Q: The target is a CSD domain-containing protein, or possibly one domain of it: MIKGTVDRYNEQNGFGFIKSETGENIFVHYTGIEMSGYKSLKPGQEVEFVIVEGQKGPQAARVRPVEQPVAGTTETSEETPNK

The starting binder is a nanobody, numbered sequentially along its chain: EVQLVESGGGVVQPGGSLRLSCAASGFTLSDYLMYWYRQAAGIERELIASILSDGSIHYVKSVKGRFTISRDNSENTMYLQMNSLRAEDTGLYYCAKFNYGGNFADVDFDDLTLYWGQGTLVTVSS

Computed backbone of the complex, before any changes:
Amino acid sequence: MIKGTVDRYNEQNGFGFIKSETGENIFVHYTGIEMSGYKSLKPGQEVEFVIVEGQKGPQAARVRPVEQPVAGTTETSEETPNK
Amino acid sequence: EVQLVESGGGVVQPGGSLRLSCAASGFTLSDYLMYWYRQAAGIERELIASILSDGSIHYVKSVKGRFTISRDNSENTMYLQMNSLRAEDTGLYYCAKFNYGGNFADVDFDDLTLYWGQGTLVTVSS
Repeated sequence: MIKGTVDRYNEQNGFGFIKSETGENIFVHYTGIEMSGYKSLKPGQEVEFVIVEGQKGPQAARVRPVEQPVAGTTETSEETPNK
Repeated sequence: EVQLVESGGGVVQPGGSLRLSCAASGFTLSDYLMYWYRQAAGIERELIASILSDGSIHYVKSVKGRFTISRDNSENTMYLQMNSLRAEDTGLYYCAKFNYGGNFADVDFDDLTLYWGQGTLVTVSS
């Protein structure tokens, strides 16, 4: 899964763009959104997705919201924690 | 000139079936993303199904299992087979074409527009 942020999205027509974490704008069609109850994206929304190559080039697929990150701190212990 | 002409609408009883046609001219239907929308009185148009240029097909939950989208590229025509119709399926049914036909790596946000047909009326009445 690649992380990105929704740049622009036309909710009425069901397509827009995701800016990937590496800076590319990736076309998204509503059929690539993998959510129960939500078929649209909002500008600034953090998402994860994959890029698929079709006959018309790349597009985002399996797009889903990322859970809100908590600022700071809690880590799995990959290293010796201070506490 | 791009044209989309829907046909096949009519009055049908609940549980009945209709087949809608969307005849396309001025473009090759299989080169574009194509859609069925519907609009009930007093509400916004609702996307119900799409067929992508690669032939993959998608439905919204309310019609999945009851409606079947297809296309016949030799006739340049898209179809919507509607089965098990319910009163809430009543409305004006539109086909629509995604106006951008190029590579998605090159598409601009301002190209993200649809061309609409005139619509065909479906009435499901008991």

A: All structures and effects on binding here are a prediction model's presumably reasonable guesses, not measurements.

Q: The first trial is S to D at position 53, in the binder's CDR2. What happens?

A: Predicted affinity stays about the same, so the starting design remains the running best. The serine only grazes the target's K56, while the aspartate rests against that lysine and forms a salt bridge. The attraction may be offset by the cost of drawing both charges away from water.

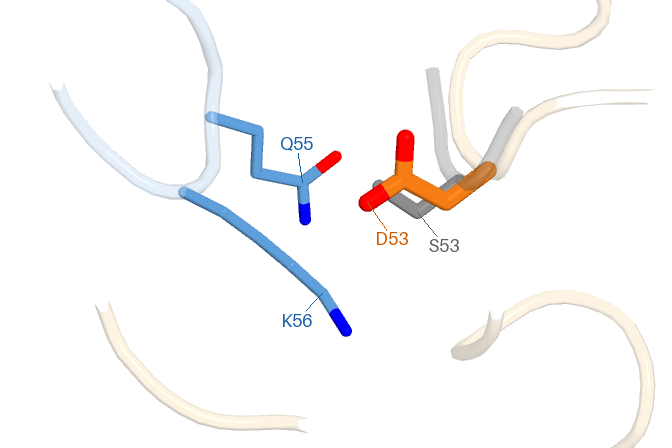
S to D at position 53 beside the target's Q55 and K56, with the old side chain gray, the new one orange and target residues blue. These views use one predicted model apiece and draw its polar contacts as dashes; the discussion ignores those that don't recur across predictions.

Q: What about F to Q at position 104, in CDR3?

A: It ranks lower than the running best. The phenylalanine lies against the target's F27, K56 and Q59, and its backbone hydrogen-bonds to that of K56. With glutamine, the binder cannot be placed reliably. A flexible polar side chain is probably a poor substitute for a flat nonpolar ring.

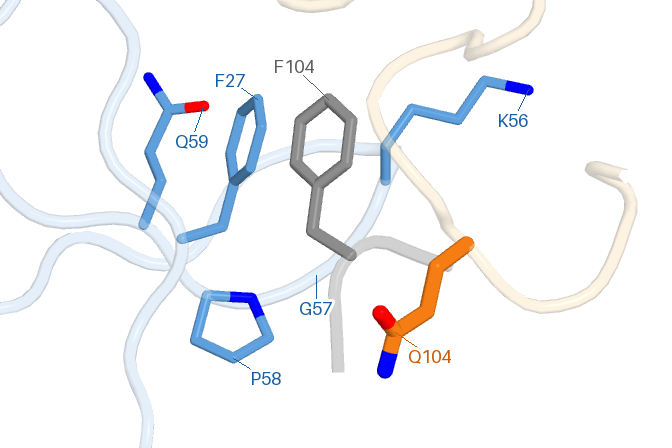
F to Q at position 104, laid onto the earlier pose, with the target's F27, K56, G57, P58 and Q59.

Q: And S to T at position 53?

A: The prediction is essentially level, and serine stays. Threonine keeps the hydroxyl and adds a methyl group. It makes fuller contact with the target's K56, but apparently too little changes to matter.

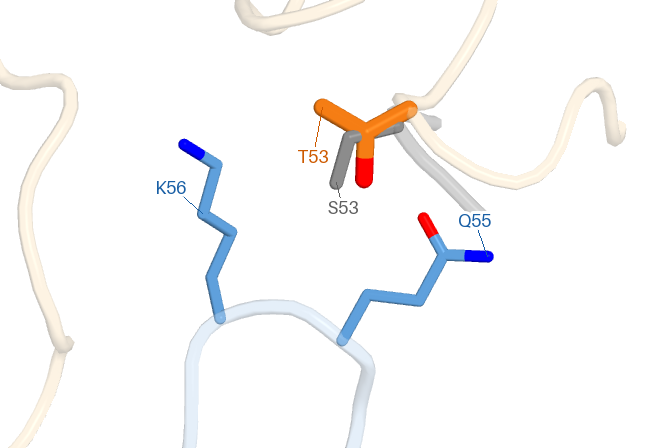
S to T at position 53, with the target's Q55 and K56.

Q: How does L to F at position 112, in CDR3, fare?

A: This mutation is predicted to impair binding and is dropped. The leucine nestles among the target's F15, G16, F17 and F27, whereas the variant has no dependable pose. Another ring might seem suited to this aromatic patch, but the space may fit only a smaller, branched side chain.

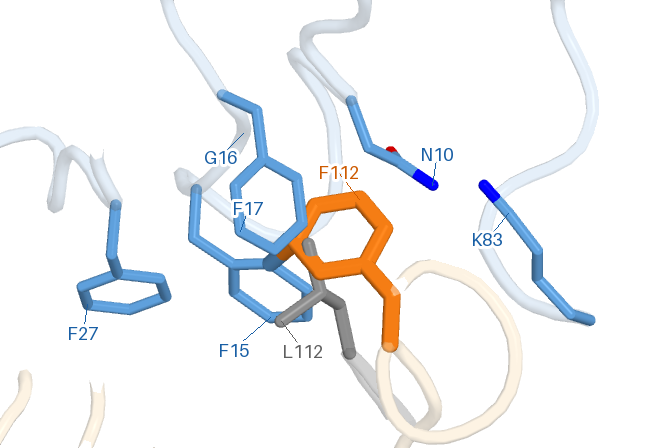
L to F at position 112, with target residues including F15, G16, F17 and F27.

Q: What does F to W at position 109, also in CDR3, do?

A: Predicted affinity increases, and this becomes the running best. The phenylalanine contacts the target's R8 and F17. Tryptophan keeps both and also reaches Y9 and N10, so its larger ring system plausibly helps by covering more of that strand.

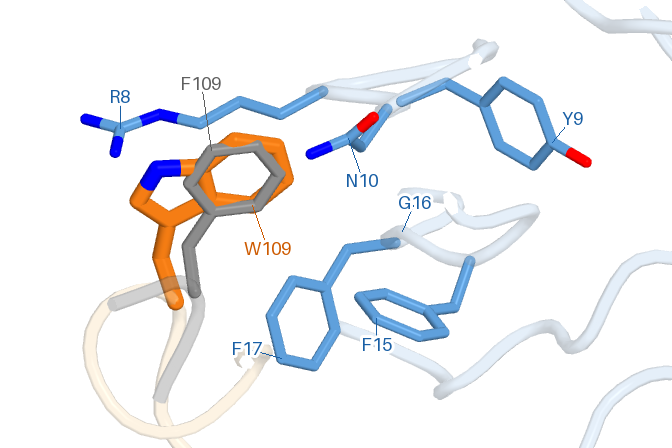
F to W at position 109, with target residues including R8, Y9, N10 and F17.

Q: With W109 in place, what comes of L to M at position 114, in CDR3?

A: It scores far below the running best, so leucine is kept. L114 sits against the target's N13 and F15, and with methionine the binding arrangement is uncertain. Both side chains are hydrophobic, which suggests that leucine's branched shape or lower flexibility matters here.

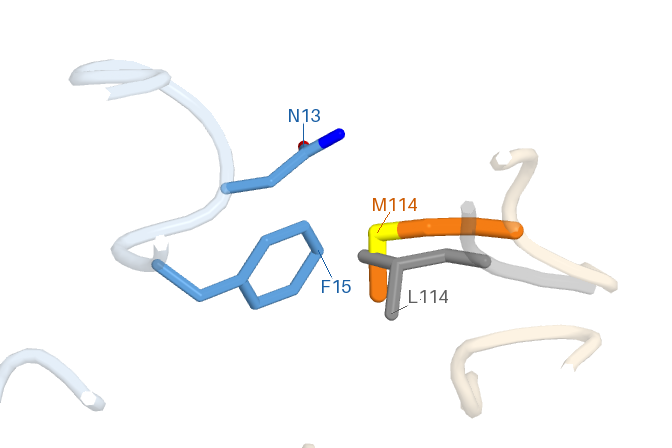
L to M at position 114, laid onto the earlier pose, with the target's N13 and F15.

Q: Over in CDR1, what about L to Y at position 33?

A: That comes out far ahead in the prediction, and Y33 joins W109 in the running best. Like leucine, tyrosine leans on the target's H29, but it also hydrogen-bonds to Q59. Its ring probably suits the histidine while holding a hydroxyl out to a partner that leucine cannot bond with. The binder's L52 also gains contact with the target's T31, which may contribute.

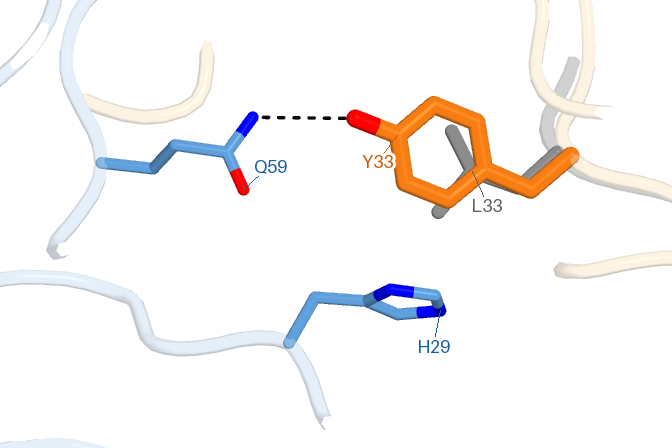
L to Y at position 33, with the target's H29 and Q59.

Q: How about F to N at position 104?

A: Predicted affinity decreases sharply, and the mutation is discarded. No trustworthy pose emerges. Asparagine is short and polar, so it presumably cannot fill the ring's place against the target's F27, K56 and Q59.

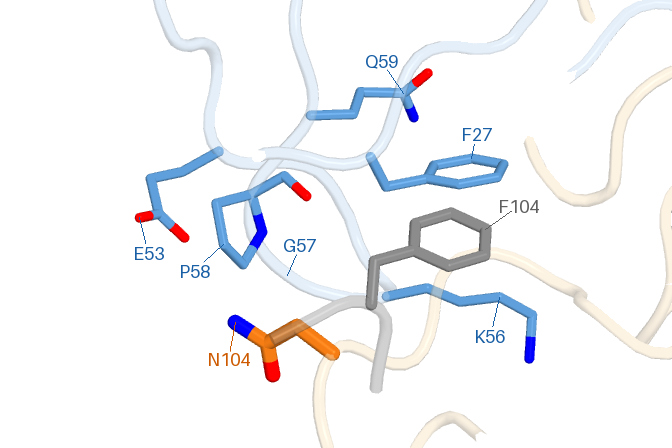
F to N at position 104, laid onto the earlier pose, with target residues including F27, K56 and Q59.

Q: And F to Y at position 104?

A: It ranks far lower than the running best, so phenylalanine stays. Tyrosine keeps the ring that meets the target's F27 and K56, yet the binder's placement becomes unreliable. The added hydroxyl may lack room or be buried without a partner. Being aromatic is evidently not enough here.

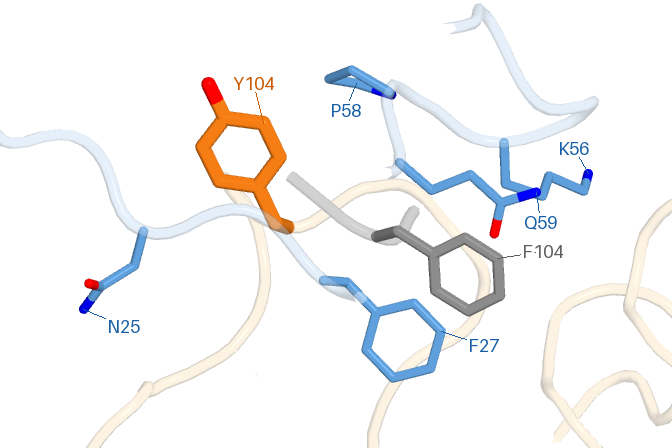
F to Y at position 104, with the target's N25, F27, K56, P58 and Q59.

Q: What happens next door, with A to V at position 105?

A: Valine is predicted to impair binding severely and is not kept. The alanine fits against the target's P58, and the variant gives no pose firm enough to interpret. A branched side chain may crowd the proline and displace this stretch of CDR3.

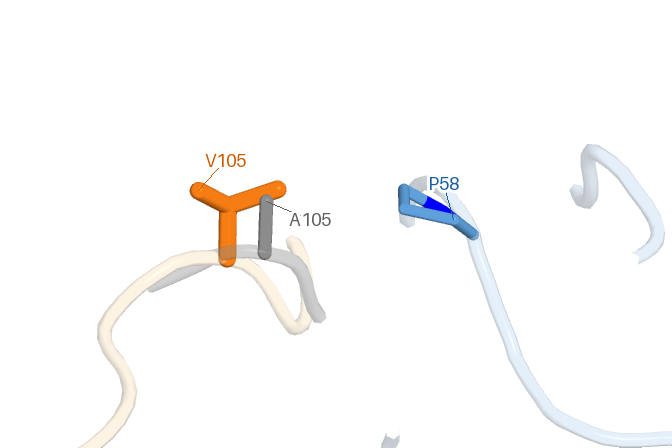
A to V at position 105, with the target's P58.

Q: In the same loop, what about G to A at position 102?

A: It falls far behind in the prediction, and glycine remains. G102 only brushes the target's K56, and the alanine variant cannot be positioned with confidence, so contacts do not explain the loss. The loop may need a backbone bend that glycine adopts much more easily.

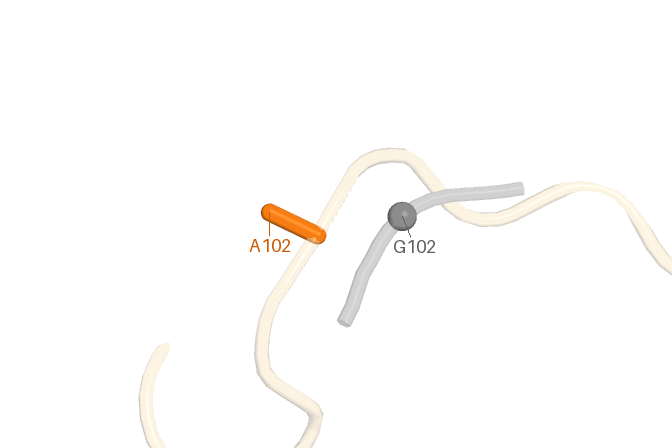
G to A at position 102, with no target residue near enough to be drawn.

Q: What is the effect of W to D at position 109?

A: Predicted affinity decreases, so tryptophan is retained. In the running best it covers the target's R8, Y9 and F17. Aspartate contacts only R8, forming a salt bridge, while the binder's D54 gains contact and a backbone hydrogen bond with the target's Q55. These additions apparently do not repay the loss of a broad aromatic surface.

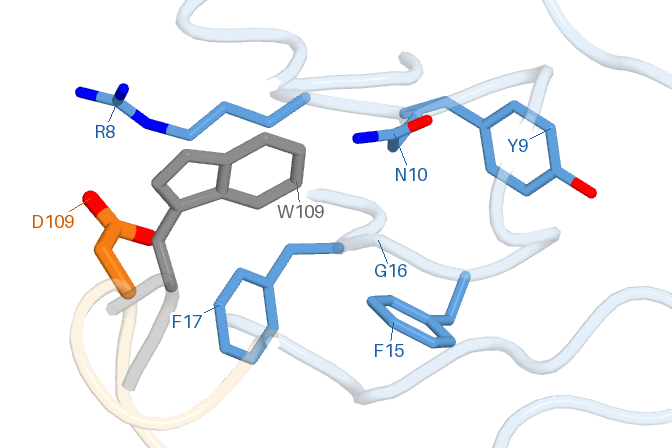
W to D at position 109, with target residues including R8, Y9, N10 and F17.

Q: How does H to Q at position 58, in CDR2, compare?

A: It scores below the running best and is set aside. Both side chains rest on T31 in the target's helix, and glutamine adds a hydrogen bond to the target's K39. The contacts do not account for the drop, though the more rigid histidine may simply fit better.

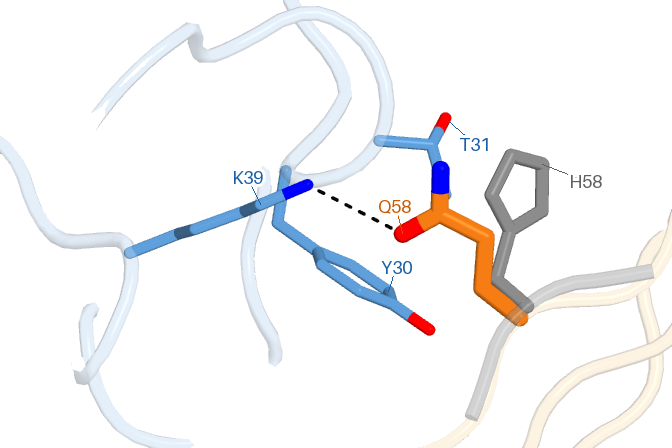
H to Q at position 58, with the target's Y30, T31 and K39.

Q: What about F to M at position 98, in CDR3?

A: Methionine is predicted to improve binding, and the running best now carries Y33, M98 and W109. The phenylalanine touches the target's F15 and F27, but methionine touches only F15. Elsewhere, the binder's L52 gains contact with the target's H29, and the binder's F104 loses contact with Q59. This does not readily explain the gain. Perhaps a slimmer, flexible side chain lets its neighbours settle more comfortably.

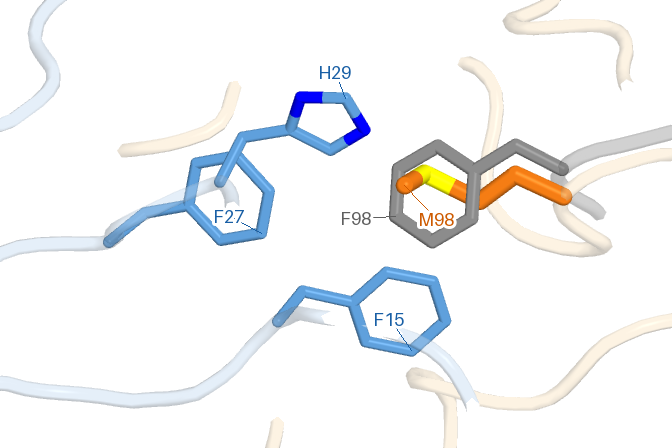
F to M at position 98, with the target's F15, F27 and H29.

Q: On this background, what does S to D at position 53 do?

A: It ranks about level with the running best, which is unchanged. The serine by now hydrogen-bonds to the target's Q55. Aspartate instead lies against Q55 and forms a salt bridge with K56. Meanwhile, the binder's L52 loses its contact with H29, and its G101 loses a backbone hydrogen bond to K56, so gains and losses may cancel.

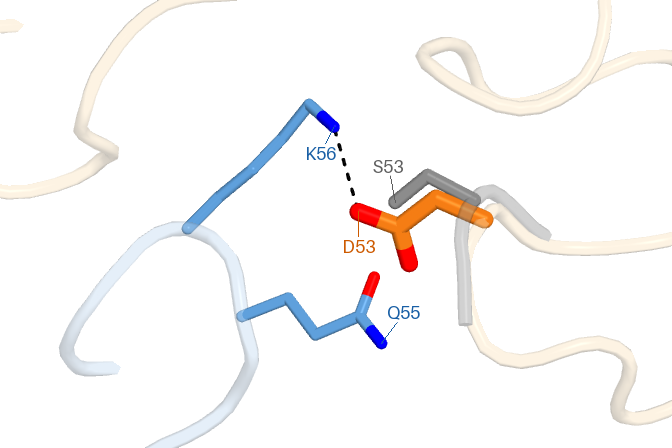
S to D at position 53, with the target's Q55 and K56.

Q: And L to D at position 112?

A: Predicted affinity decreases greatly, so leucine stays, and there is no credible pose for the variant. The mutation would put a charge where leucine meets the target's F15, G16, F17 and F27. That likely sacrifices hydrophobic contact and strips water from a carboxylate with nothing to pair with.

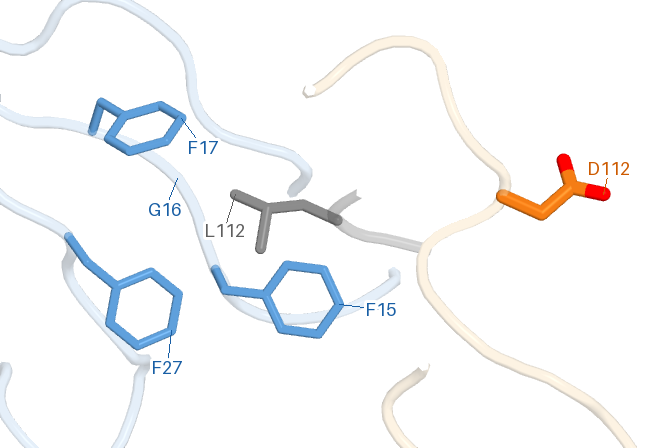
L to D at position 112, laid onto the earlier pose, with the target's F15, G16, F17 and F27.

Q: What comes of S to N at position 53?

A: Predicted binding hardly moves, and the mutation is not carried forward. Asparagine preserves the hydrogen bond to the target's Q55 and adds contact with K56, but the binder's L52 comes away from the target's H29. It looks like an even trade.

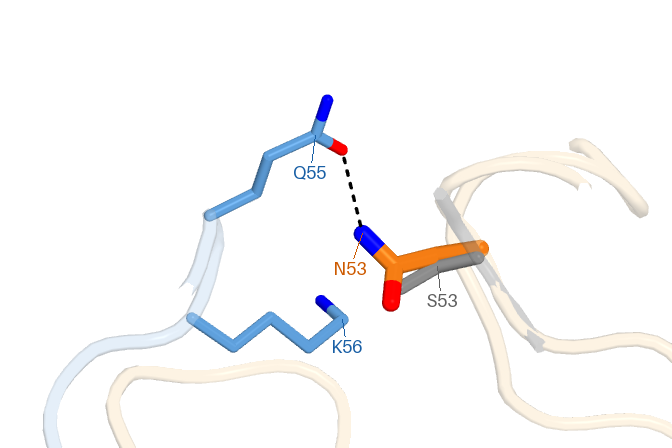
S to N at position 53, with the target's Q55 and K56.

Q: How does N to Q at position 103, in CDR3, turn out?

A: It comes out behind in the prediction, so asparagine is kept. N103 only skims the target's K56, G57 and P58. The longer glutamine presses on K56 and hydrogen-bonds to the backbone of G57. However, the binder's A105 and V107 lose their contacts with the target's P58 and F27, respectively. The new bond may pull the loop away from more valuable nonpolar contacts.

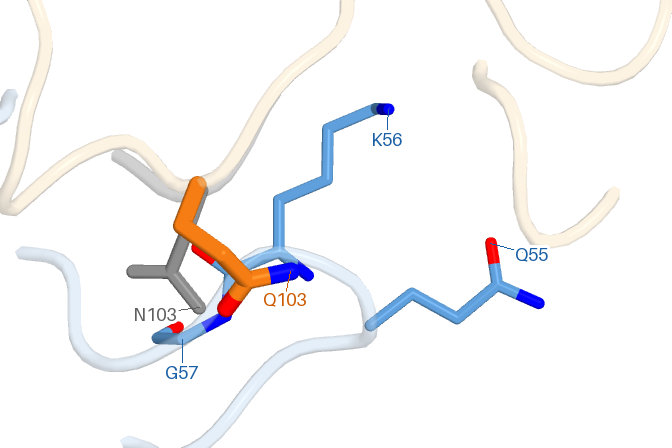
N to Q at position 103, with the old binder laid onto the new pose beside the target's Q55, K56 and G57.

Q: What about S to T at position 53 on the current running best?

A: The two score about the same, and serine stays. Threonine gives up the hydrogen bond to the target's Q55 and has only marginal contact with Q55 and K56, which suggests that this bond contributes little.

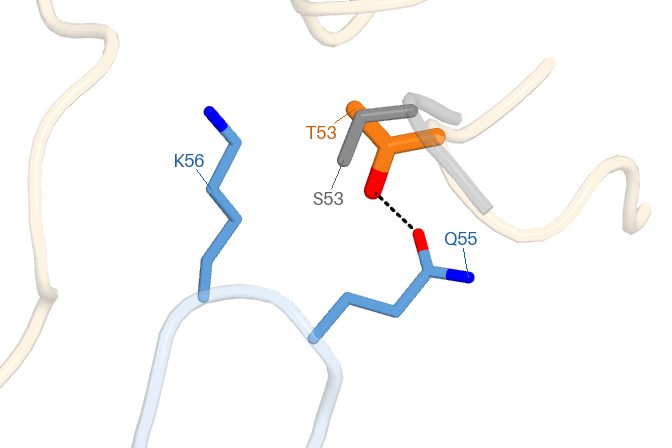
S to T at position 53, with the target's Q55 and K56.

Q: Which design ranks highest overall?

A: It is the one combining L to Y at position 33, F to M at position 98 and F to W at position 109. It ranks far higher than the start, and its interface is predicted with confidence.

Its sequence is: EVQLVESGGGVVQPGGSLRLSCAASGFTLSDYYMYWYRQAAGIERELIASILSDGSIHYVKSVKGRFTISRDNSENTMYLQMNSLRAEDTGLYYCAKMNYGGNFADVDWDDLTLYWGQGTLVTVSS

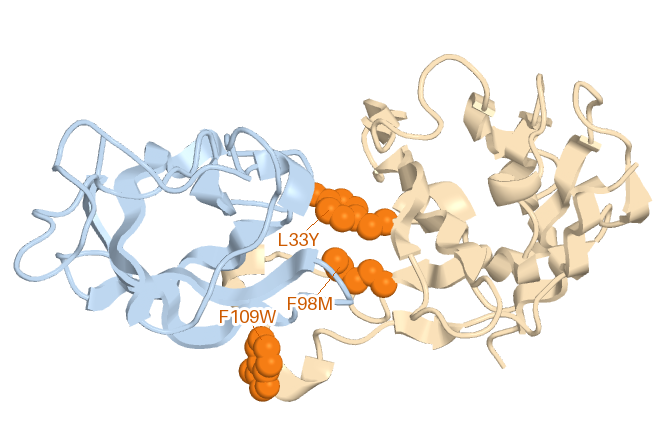
The whole final complex, with the target pale blue, the binder pale orange and the side chains that differ from the start as orange spheres.

Q: So what does this target want from a binder?

A: The predictions favor a closely fitted, nonpolar CDR3 over the target's F15, F17 and F27. Leucine is preferred to the alternatives tried at binder positions 112 and 114, and methionine to phenylalanine at 98. Position 104 favors phenylalanine, lying against the target's F27 and K56, over tyrosine, glutamine or asparagine. The binder's V107 also meets the aromatic patch, though no trial varies it.

Larger aromatics are favored where they can reach additional partners. Tryptophan at 109 spreads over the target's R8, Y9, N10 and F17. Tyrosine at 33, the largest predicted gain, combines contact with H29 and a hydrogen bond to Q59. Histidine is preferred to glutamine at 58, beside the target's T31. Small residues are favored at 102 and 105, glycine and alanine respectively, while position 53 accepts serine, threonine, asparagine or aspartate about equally.

The predictions argue against putting polar or charged groups in place of the nonpolar contacts at 104, 109 and 112, and against adding bulk at 102, 105 or 112. They also give little reason to add a salt bridge or hydrogen bond for its own sake, especially when it costs nonpolar contact with the target's aromatic face.